Student: The target is a viral VRR-NUC domain-containing protein.

Target sequence: MARWLTEAQVKKRVKKQLGEYTKRFWYMPGPSPFTTMDGQPDIILVWKGVYIGIEVKGPKYRQSPEQRIFQKRLVDAGGIYLLVTSYNIHKFPFYLRLIRWMIGKKHAIWRSEKAV

Starting binder: QITMVPYRQKMMDMMQKIATDEEFKKAAKENGDNKEKMAKLMIKKGLEFVKNGEVDFDVSNLGKAKTKEEKEDLESFAKGLVDFAKELAKEEQQ

The predicted pose of the binder on its target:
Amino acid sequence: MARWLTEAQVKKRVKKQLGEYTKRFWYMPGPSPFTTMDGQPDIILVWKGVYIGIEVKGPKYRQSPEQRIFQKRLVDAGGIYLLVTSYNIHKFPFYLRLIRWMIGKKHAIWRSEKAV
Amino acid sequence: QITMVPYRQKMMDMMQKIATDEEFKKAAKENGDNKEKMAKLMIKKGLEFVKNGEVDFDVSNLGKAKTKEEKEDLESFAKGLVDFAKELAKEEQQ
Repeated sequence: MARWLTEAQVKKRVKKQLGEYTKRFWYMPGPSPFTTMDGQPDIILVWKGVYIGIEVKGPKYRQSPEQRIFQKRLVDAGGIYLLVTSYNIHKFPFYLRLIRWMIGKKHAIWRSEKAV
Repeated sequence: QITMVPYRQKMMDMMQKIATDEEFKKAAKENGDNKEKMAKLMIKKGLEFVKNGEVDFDVSNLGKAKTKEEKEDLESFAKGLVDFAKELAKEEQQ
């Protein structure tokens, strides 16, 4: 059952989708205690200058306090935090398409953010 | 002091909530080709979700598309959301 994929299986599918779009810059932060930020997501995607943190979880998700802090800091800085689980992995291609659409076009009614 | 508004995440959250809304999904299936109608429904649902406290997003500009370019941008965005909603509804019909 696809909705009960393990965290590892969800991560594999996310990486496959990202790899099909070689024009996007993405990487997985190393698990180094000296260089890794607490709570940083499994995958970092930089797309048209926008930092997108992709956290991957299996069917039972519980965000750690460090991850919640990271998410808030990233979102407050203008980035995007995307939680991909076994429940929504089938929607991931559409999430990427929606994000691309939102950040890649100048939409007159959406530009109020840029005026601040 | 720099104040950042996290529009990108909040916009994503709002659009995902509209796309999964049962009224919006039904309208997308029945009237999805009518860009103006779907744009108006998108605005209506966004305003309702903000008013009801279900989303935290500044929607002050969505209902104020005055120029032809702004209206076309709004309708184009609604079309993309309709396509997303149709695919979600198809996934739910097993």

All structures and binding effects here come from computation, not measurement.

What would you expect Y7F+R8Q+Q16K to do to binding? The starting binder has no reliable pose, so its old contacts are unknown.

Tutor: It's predicted to weaken it. This variant has no reliable pose either, so contacts offer no explanation.

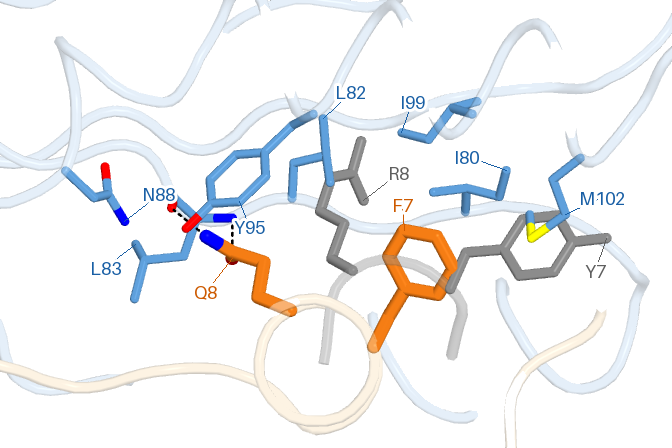
R8Q and Y7F near target Ile80, Leu82 and Tyr95, with the old binder laid onto the new pose, old side chains gray, new ones orange and target residues blue. Here and below, any dashes link polar atoms that lie close in one sampled model; the discussion ignores those that don't recur across predictions.

Student: Is Q9R+D73V, again with no known contacts to lose, a neutral change?

Tutor: No, it's predicted to be detrimental. The binder's placement remains too uncertain to say why.

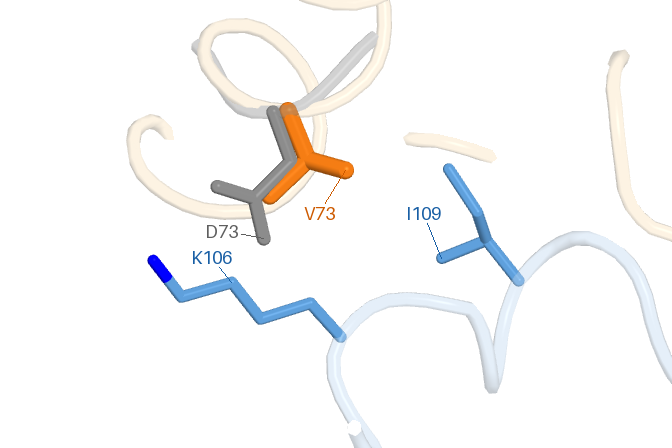
D73V near target Lys106 and Ile109, with the old binder laid onto the new pose.

Student: Would Y7R+M12E+L81I be a step backward from the same unplaced start?

Tutor: Yes, predicted binding worsens, still without a trustworthy pose. The starting design stays the parent sequence.

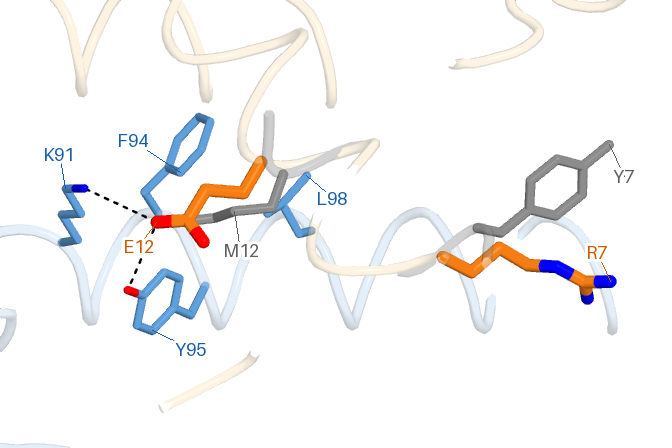
M12E and Y7R near target Phe94, Tyr95 and Leu98, with the old binder laid onto the new pose.

Student: What's the verdict on V5E+D83K, in the binder's opening loop and fourth helix? Neither old residue has known partners.

Tutor: Favorable: stronger predicted binding, and this becomes the parent sequence. A pose emerges, but binder Glu5 only grazes target Val75, Asp76 and Gly78, and binder Lys83 has no lasting contact. That hardly explains the gain.

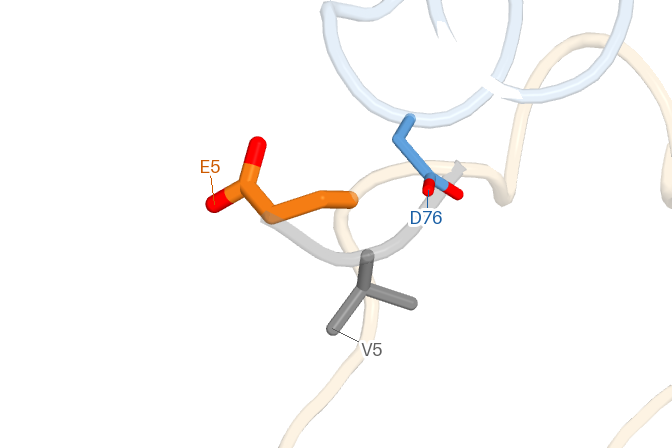
V5E beside target Asp76.

Student: What would you expect from E5V+D73T? It gives up those glancing Glu5 contacts, and binder Asp73 brushes target Ala108 and Ile109.

Tutor: Probably nothing, going by the prediction, so the parent sequence stays. Binder Val5 rests on target Gly78, and binder Thr73 skims target Lys106 and Ile109. Glutamate at position 5 seems dispensable.

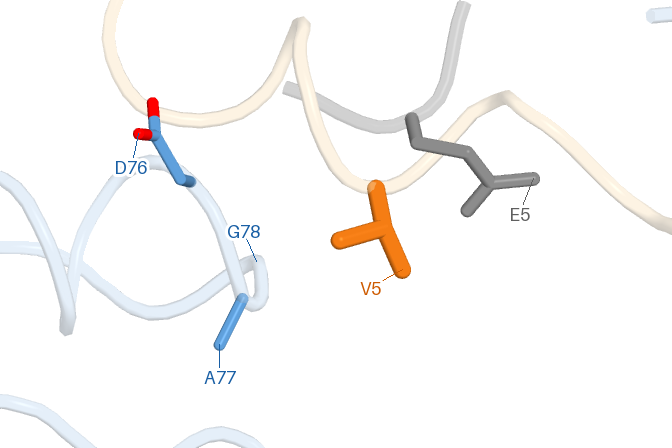
E5V near target Asp76, Ala77 and Gly78, with the old binder laid onto the new pose.

Student: Is Q16D+E87D neutral? Binder Gln16 lies against target Tyr95 and hydrogen-bonds to it, while binder Glu87 just reaches target Arg97.

Tutor: Yes, neutral in the prediction, and not kept. The pose shifts, binder Asp16 forms a salt bridge with target Lys91, and binder Asp87 has no stable partner. Gains and losses may cancel.

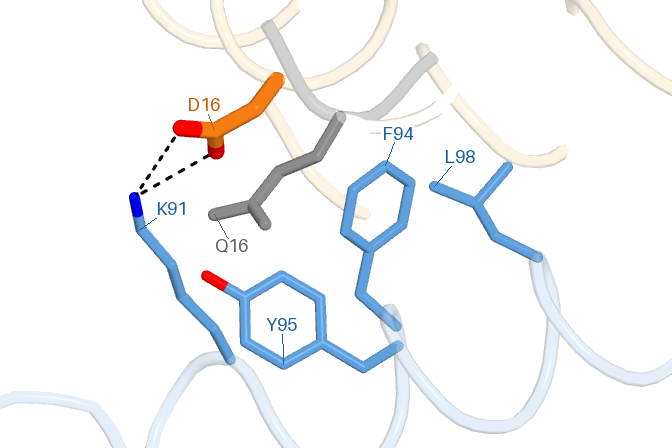
Q16D near target Lys91, Phe94 and Tyr95.

Student: Would M12L+Q16M+S76D be a step backward? Binder Met12 sits among target Leu82, Tyr95, Leu98, Ile99 and Met102. Binder Gln16 bonds to target Tyr95, and binder Ser76 grazes target Trp101.

Tutor: No, a predicted step forward, and the new parent sequence. Binder Leu12 keeps those neighbors except Leu82, binder Met16 covers target Tyr95 and Leu98, and binder Asp76 forms a salt bridge with target Lys105. Covering an oily patch and pairing charges could both help, though no swap is isolated.

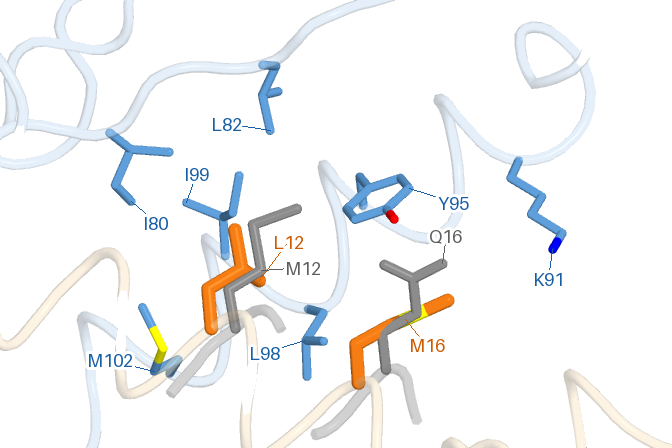
M12L and Q16M near target Tyr95, Leu98, Ile99 and Met102.

Student: What's the verdict on P6M+L12Y? Binder Pro6 rests on target Val75, and Leu12 occupies that oily patch.

Tutor: Unfavorable: weaker predicted binding. Binder Met6 only brushes target Val75 and Asp76. Binder Tyr12 retains target Ile99 and Met102 but loses Tyr95 and Leu98, so its bulky ring may fit poorly.

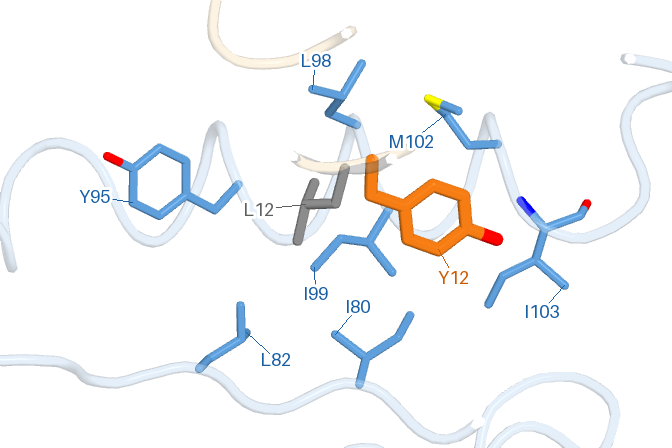
L12Y near target Tyr95, Leu98, Ile99 and Met102.

Student: What would you expect from L12V+E87A? It shrinks the same leucine, and binder Glu87 now has a salt bridge to target Arg97.

Tutor: No real change is predicted, so the parent sequence stands. Binder Val12 still meets target Tyr95, Ile99 and Met102, while binder Ala87 skims target Phe94 and Arg97. A smaller nonpolar residue seems tolerable, though a new bridge from binder Glu69 to target Lys106 may offset losses.

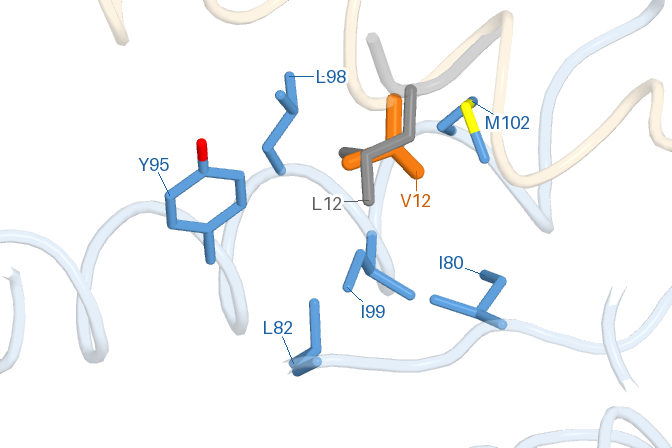
L12V near target Tyr95, Ile99 and Met102.

Student: Is L12E+K64P+F77Y neutral? Besides Leu12 in its patch, binder Lys64 grazes target Ile109, and binder Phe77 lies against target Trp101, Lys105 and Trp110.

Tutor: No, it's predicted to be severely detrimental, and no reliable pose remains. Burying a charge among oily side chains is costly, making binder Glu12 a plausible cause, but the other swaps may contribute.

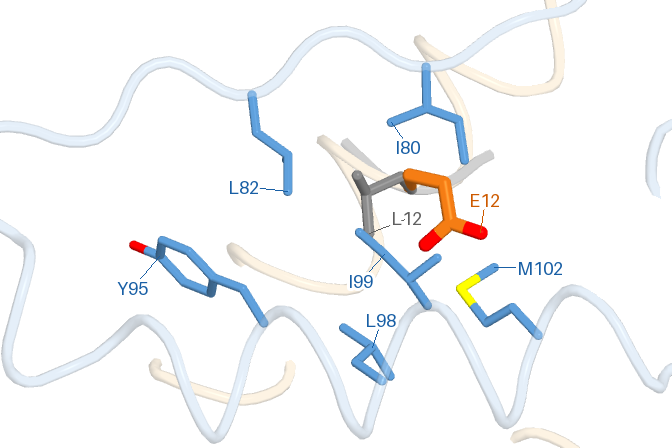
L12E near target Tyr95, Leu98, Ile99 and Met102.

Student: Would Q9L+K64A be a step backward? Binder Gln9 touches target Val75 and hydrogen-bonds to the backbone of target Tyr81, while Lys64 has only that light contact.

Tutor: Yes, modelled binding worsens. Binder Leu9 merely brushes target Leu82, and binder Ala64 has no stable contact. The pose shifts, and binder Arg8 leaves target Val50 and Gly78. Leucine's side chain cannot hydrogen-bond, so an anchor may be lost.

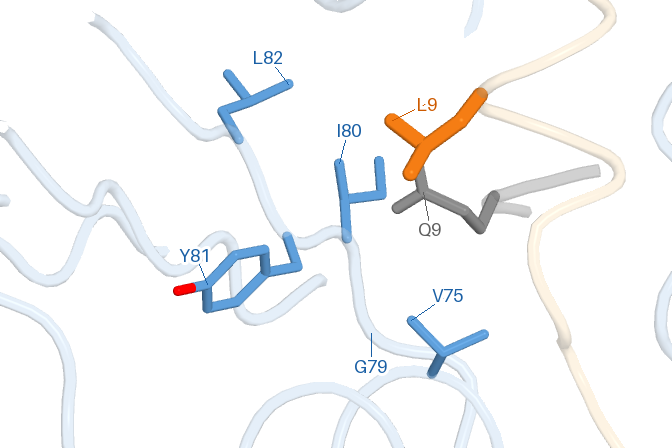
Q9L near target Val75, Tyr81 and Leu82.

Student: What's the verdict on G80V+F84V? Binder Gly80 scarcely meets target Trp101, and binder Phe84 presses on target Phe94 and Leu98.

Tutor: Very favorable: much stronger predicted binding, giving a new parent sequence. Binder Val80 now sits against target Trp101, and binder Val84 keeps both of the old ring's partners. Binder Met15 also reaches target Trp101, and binder Glu87 reaches target Phe94. Adding bulk at one position and trimming it a turn later may seat the helix better, but the credit belongs to the pair.

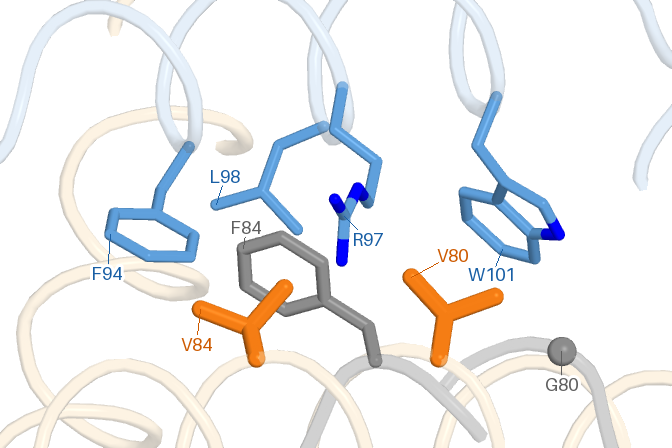
G80V and F84V near target Phe94, Leu98 and Trp101.

Student: What would you expect from F57Y+E92D? Binder Phe57 rests on target Trp110, and binder Glu92 grazes target His90.

Tutor: Binding is predicted to weaken. Binder Tyr57 hydrogen-bonds to the backbone of target Trp110 instead of packing against it, and binder Asp92 loses touch. The bond may not repay the lost ring contact.

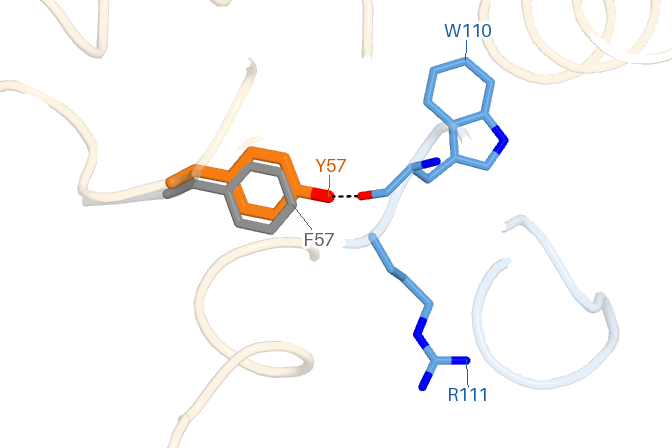
F57Y beside target Trp110 and Arg111.

Student: Is F57D+D73K+E92Q neutral? Those two positions change again, along with binder Asp73, which now contacts target His107 and Ile109 and hydrogen-bonds to the backbone of target Ala108.

Tutor: No, it's highly detrimental in the prediction. Binder Asp57 and Gln92 have no lasting partners, and binder Lys73 only skims target Lys106 and Ile109. The bridge from binder Asp76 to target Lys105 also goes. Losing the ring and bringing positive charge toward a lysine-rich loop could both hurt.

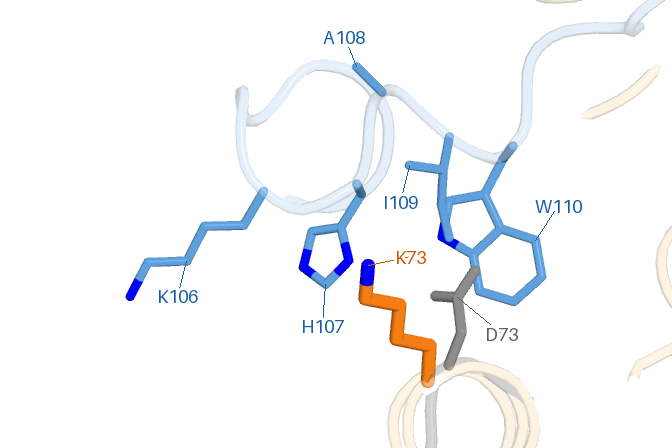
D73K near target Lys106, His107, Ala108 and Ile109.

Student: Would D58N+V84A be a step backward? Binder Asp58 brushes target Trp110, and binder Val84 sits against target Phe94 and Leu98.

Tutor: Yes, predicted binding falls. Binder Asn58 hydrogen-bonds to target Glu113, but binder Ala84 only grazes target Phe94 and Arg97, and binder Asp76 loses its salt bridge. Alanine may be too small to fill the space.

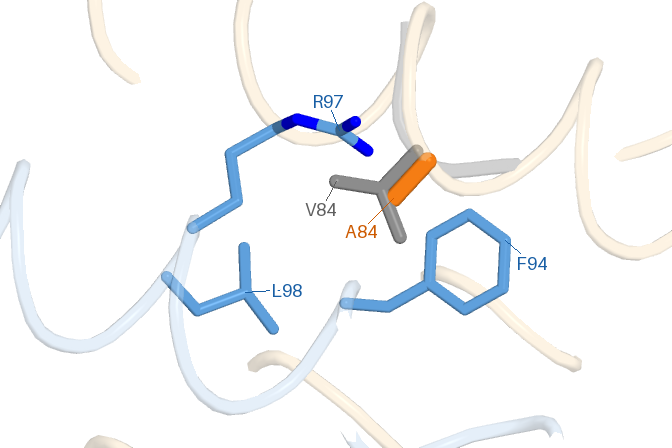
V84A near target Phe94, Arg97 and Leu98.

Student: What's the verdict on F77I+K83W? Binder Phe77 contacts target Trp101 and Trp110, and binder Lys83 sits near the like charge of target Arg97.

Tutor: Indifferent: no real predicted change, so it isn't kept. Binder Ile77 meets target Trp101 and Ile109, and binder Trp83 lies on target Phe94 and Arg97. Binder Glu87 loses its bridge to that arginine, perhaps cancelling any gain from removing the repulsion.

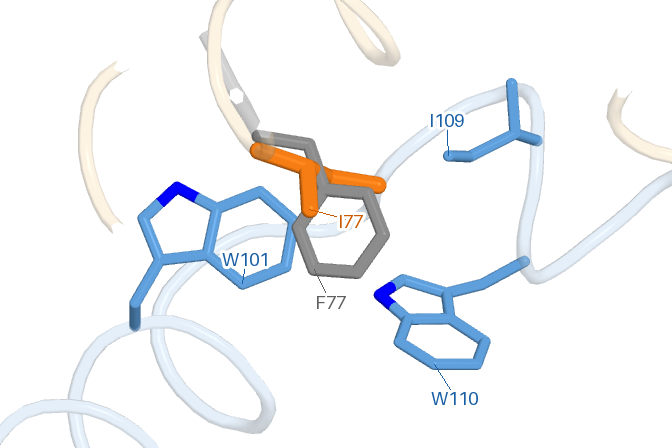
F77I near target Trp101, Ile109 and Trp110.

Student: What would you expect from R8Q+L12M? Binder Arg8 lies along target Val50, Ile80 and Met102 and hydrogen-bonds to the backbone of target Gly78. Binder Leu12 touches target Tyr95, Leu98 and Ile99.

Tutor: Binding is predicted to weaken sharply. Binder Gln8 keeps only target Met102, and binder Met12 loses target Tyr95. The pose shifts, breaking binder Gln9's backbone bond too. Methionine served at position 12 in an earlier parent sequence, so I suspect the lost arginine more, without proof.

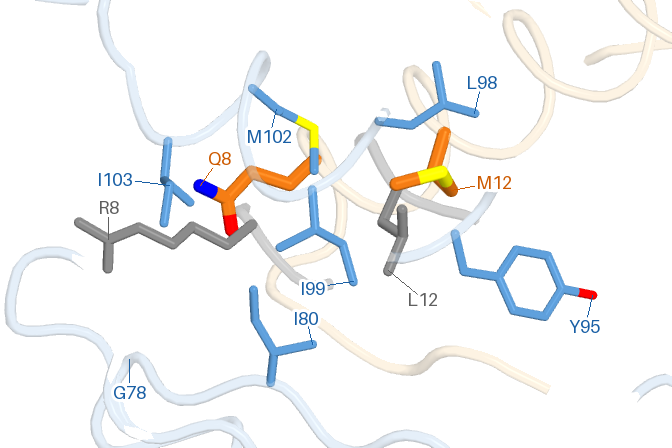
R8Q and L12M near target Gly78, Ile80, Tyr95 and Met102.

Student: Is Q1L+E69D+E87Y neutral? Binder Gln1 has no stable partner. Binder Glu69 touches target Ala108 and bridges to Arg111, while binder Glu87 touches target Phe94 and bridges to Arg97.

Tutor: No, it's predicted to be very detrimental. Binder Leu1 stays unengaged, binder Asp69 just brushes target Ala108, and binder Tyr87 keeps only target Phe94. Both bridges vanish. Since losing Glu87's was tolerated before, the shorter reach of Asp69 or the combined loss may matter more.

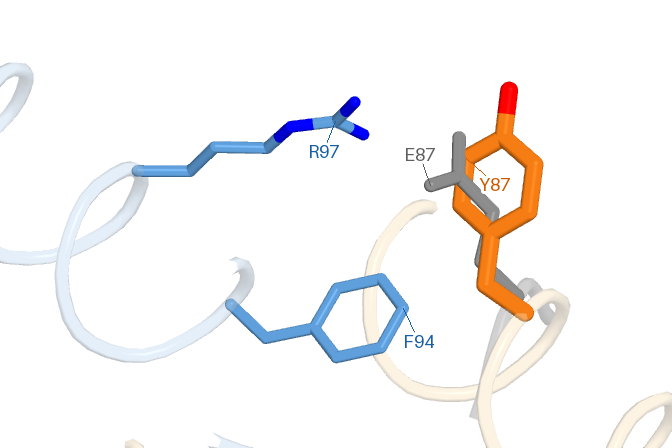
E87Y near target Phe94 and Arg97.

Student: Would R8L+D76M be a step backward? Binder Arg8 has its nonpolar contacts and backbone bond. Binder Asp76 now rests on and hydrogen-bonds to target Trp101, besides bridging to target Lys105.

Tutor: Yes, computed binding worsens. Binder Leu8 keeps arginine's nonpolar neighbors and adds target Ile103, and binder Met76 still touches target Trp101. But the polar links from both positions are gone, and extra oily contact apparently doesn't replace them.

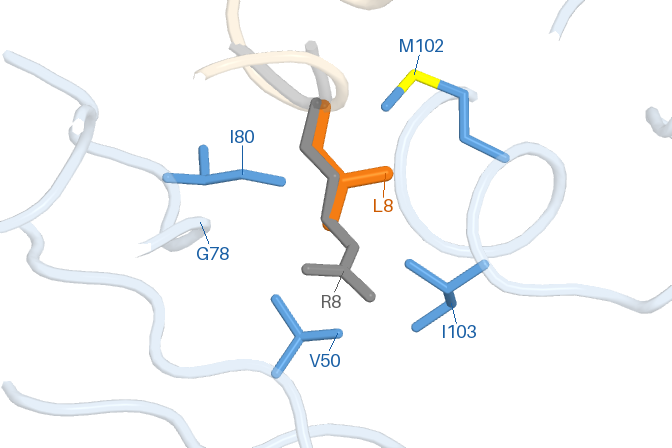
R8L near target Val50, Gly78, Ile80, Met102 and Ile103.

Student: Which design comes out best?

Tutor: The parent sequence carrying V5E+M12L+Q16M+S76D+G80V+D83K+F84V. It has a confidently modelled interface and is predicted to bind far better than the start.

Its sequence: QITMEPYRQKMLDMMMKIATDEEFKKAAKENGDNKEKMAKLMIKKGLEFVKNGEVDFDVSNLGKAKTKEEKEDLEDFAKVLVKVAKELAKEEQQ

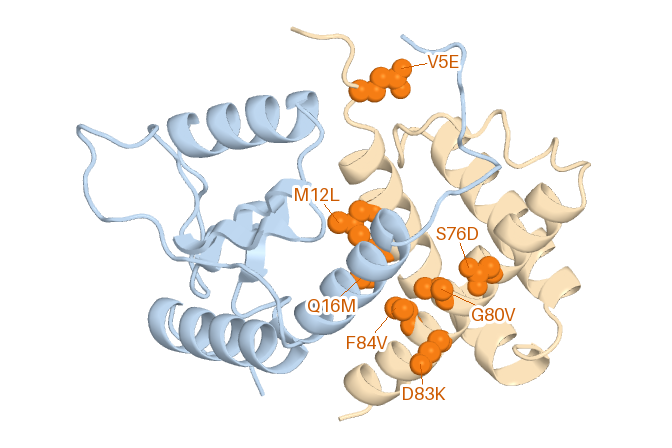
The whole final complex, with the target pale blue, the binder pale orange and side chains that differ from the start as orange spheres.

Student: What does this target want from a binder?

Tutor: The predictions favor well-fitted nonpolar side chains over target Phe94, Tyr95, Leu98, Ile99 and Trp101. In the binder, that means leucine or perhaps valine at 12, methionine at 15 and 16, and valine at 80 and 84. Binder Phe57 and Phe77 cover target Trp110, though isoleucine seems tolerable at 77.

Around that core, they favor polar anchors: binder Arg8, Gln9 and Asp73 bonding to the target's backbone, and binder Glu69, Asp76 and Glu87 pairing with target Arg111, Lys105 and Arg97, respectively.

Since the swaps came in groups, the cautions are inferences. Avoid charge or a bulky ring at binder position 12, a more polar residue at 57, positive charge at 73 and too little side chain at 80 or 84, and don't trade the anchors at 8, 9 and 76 for oily contact alone.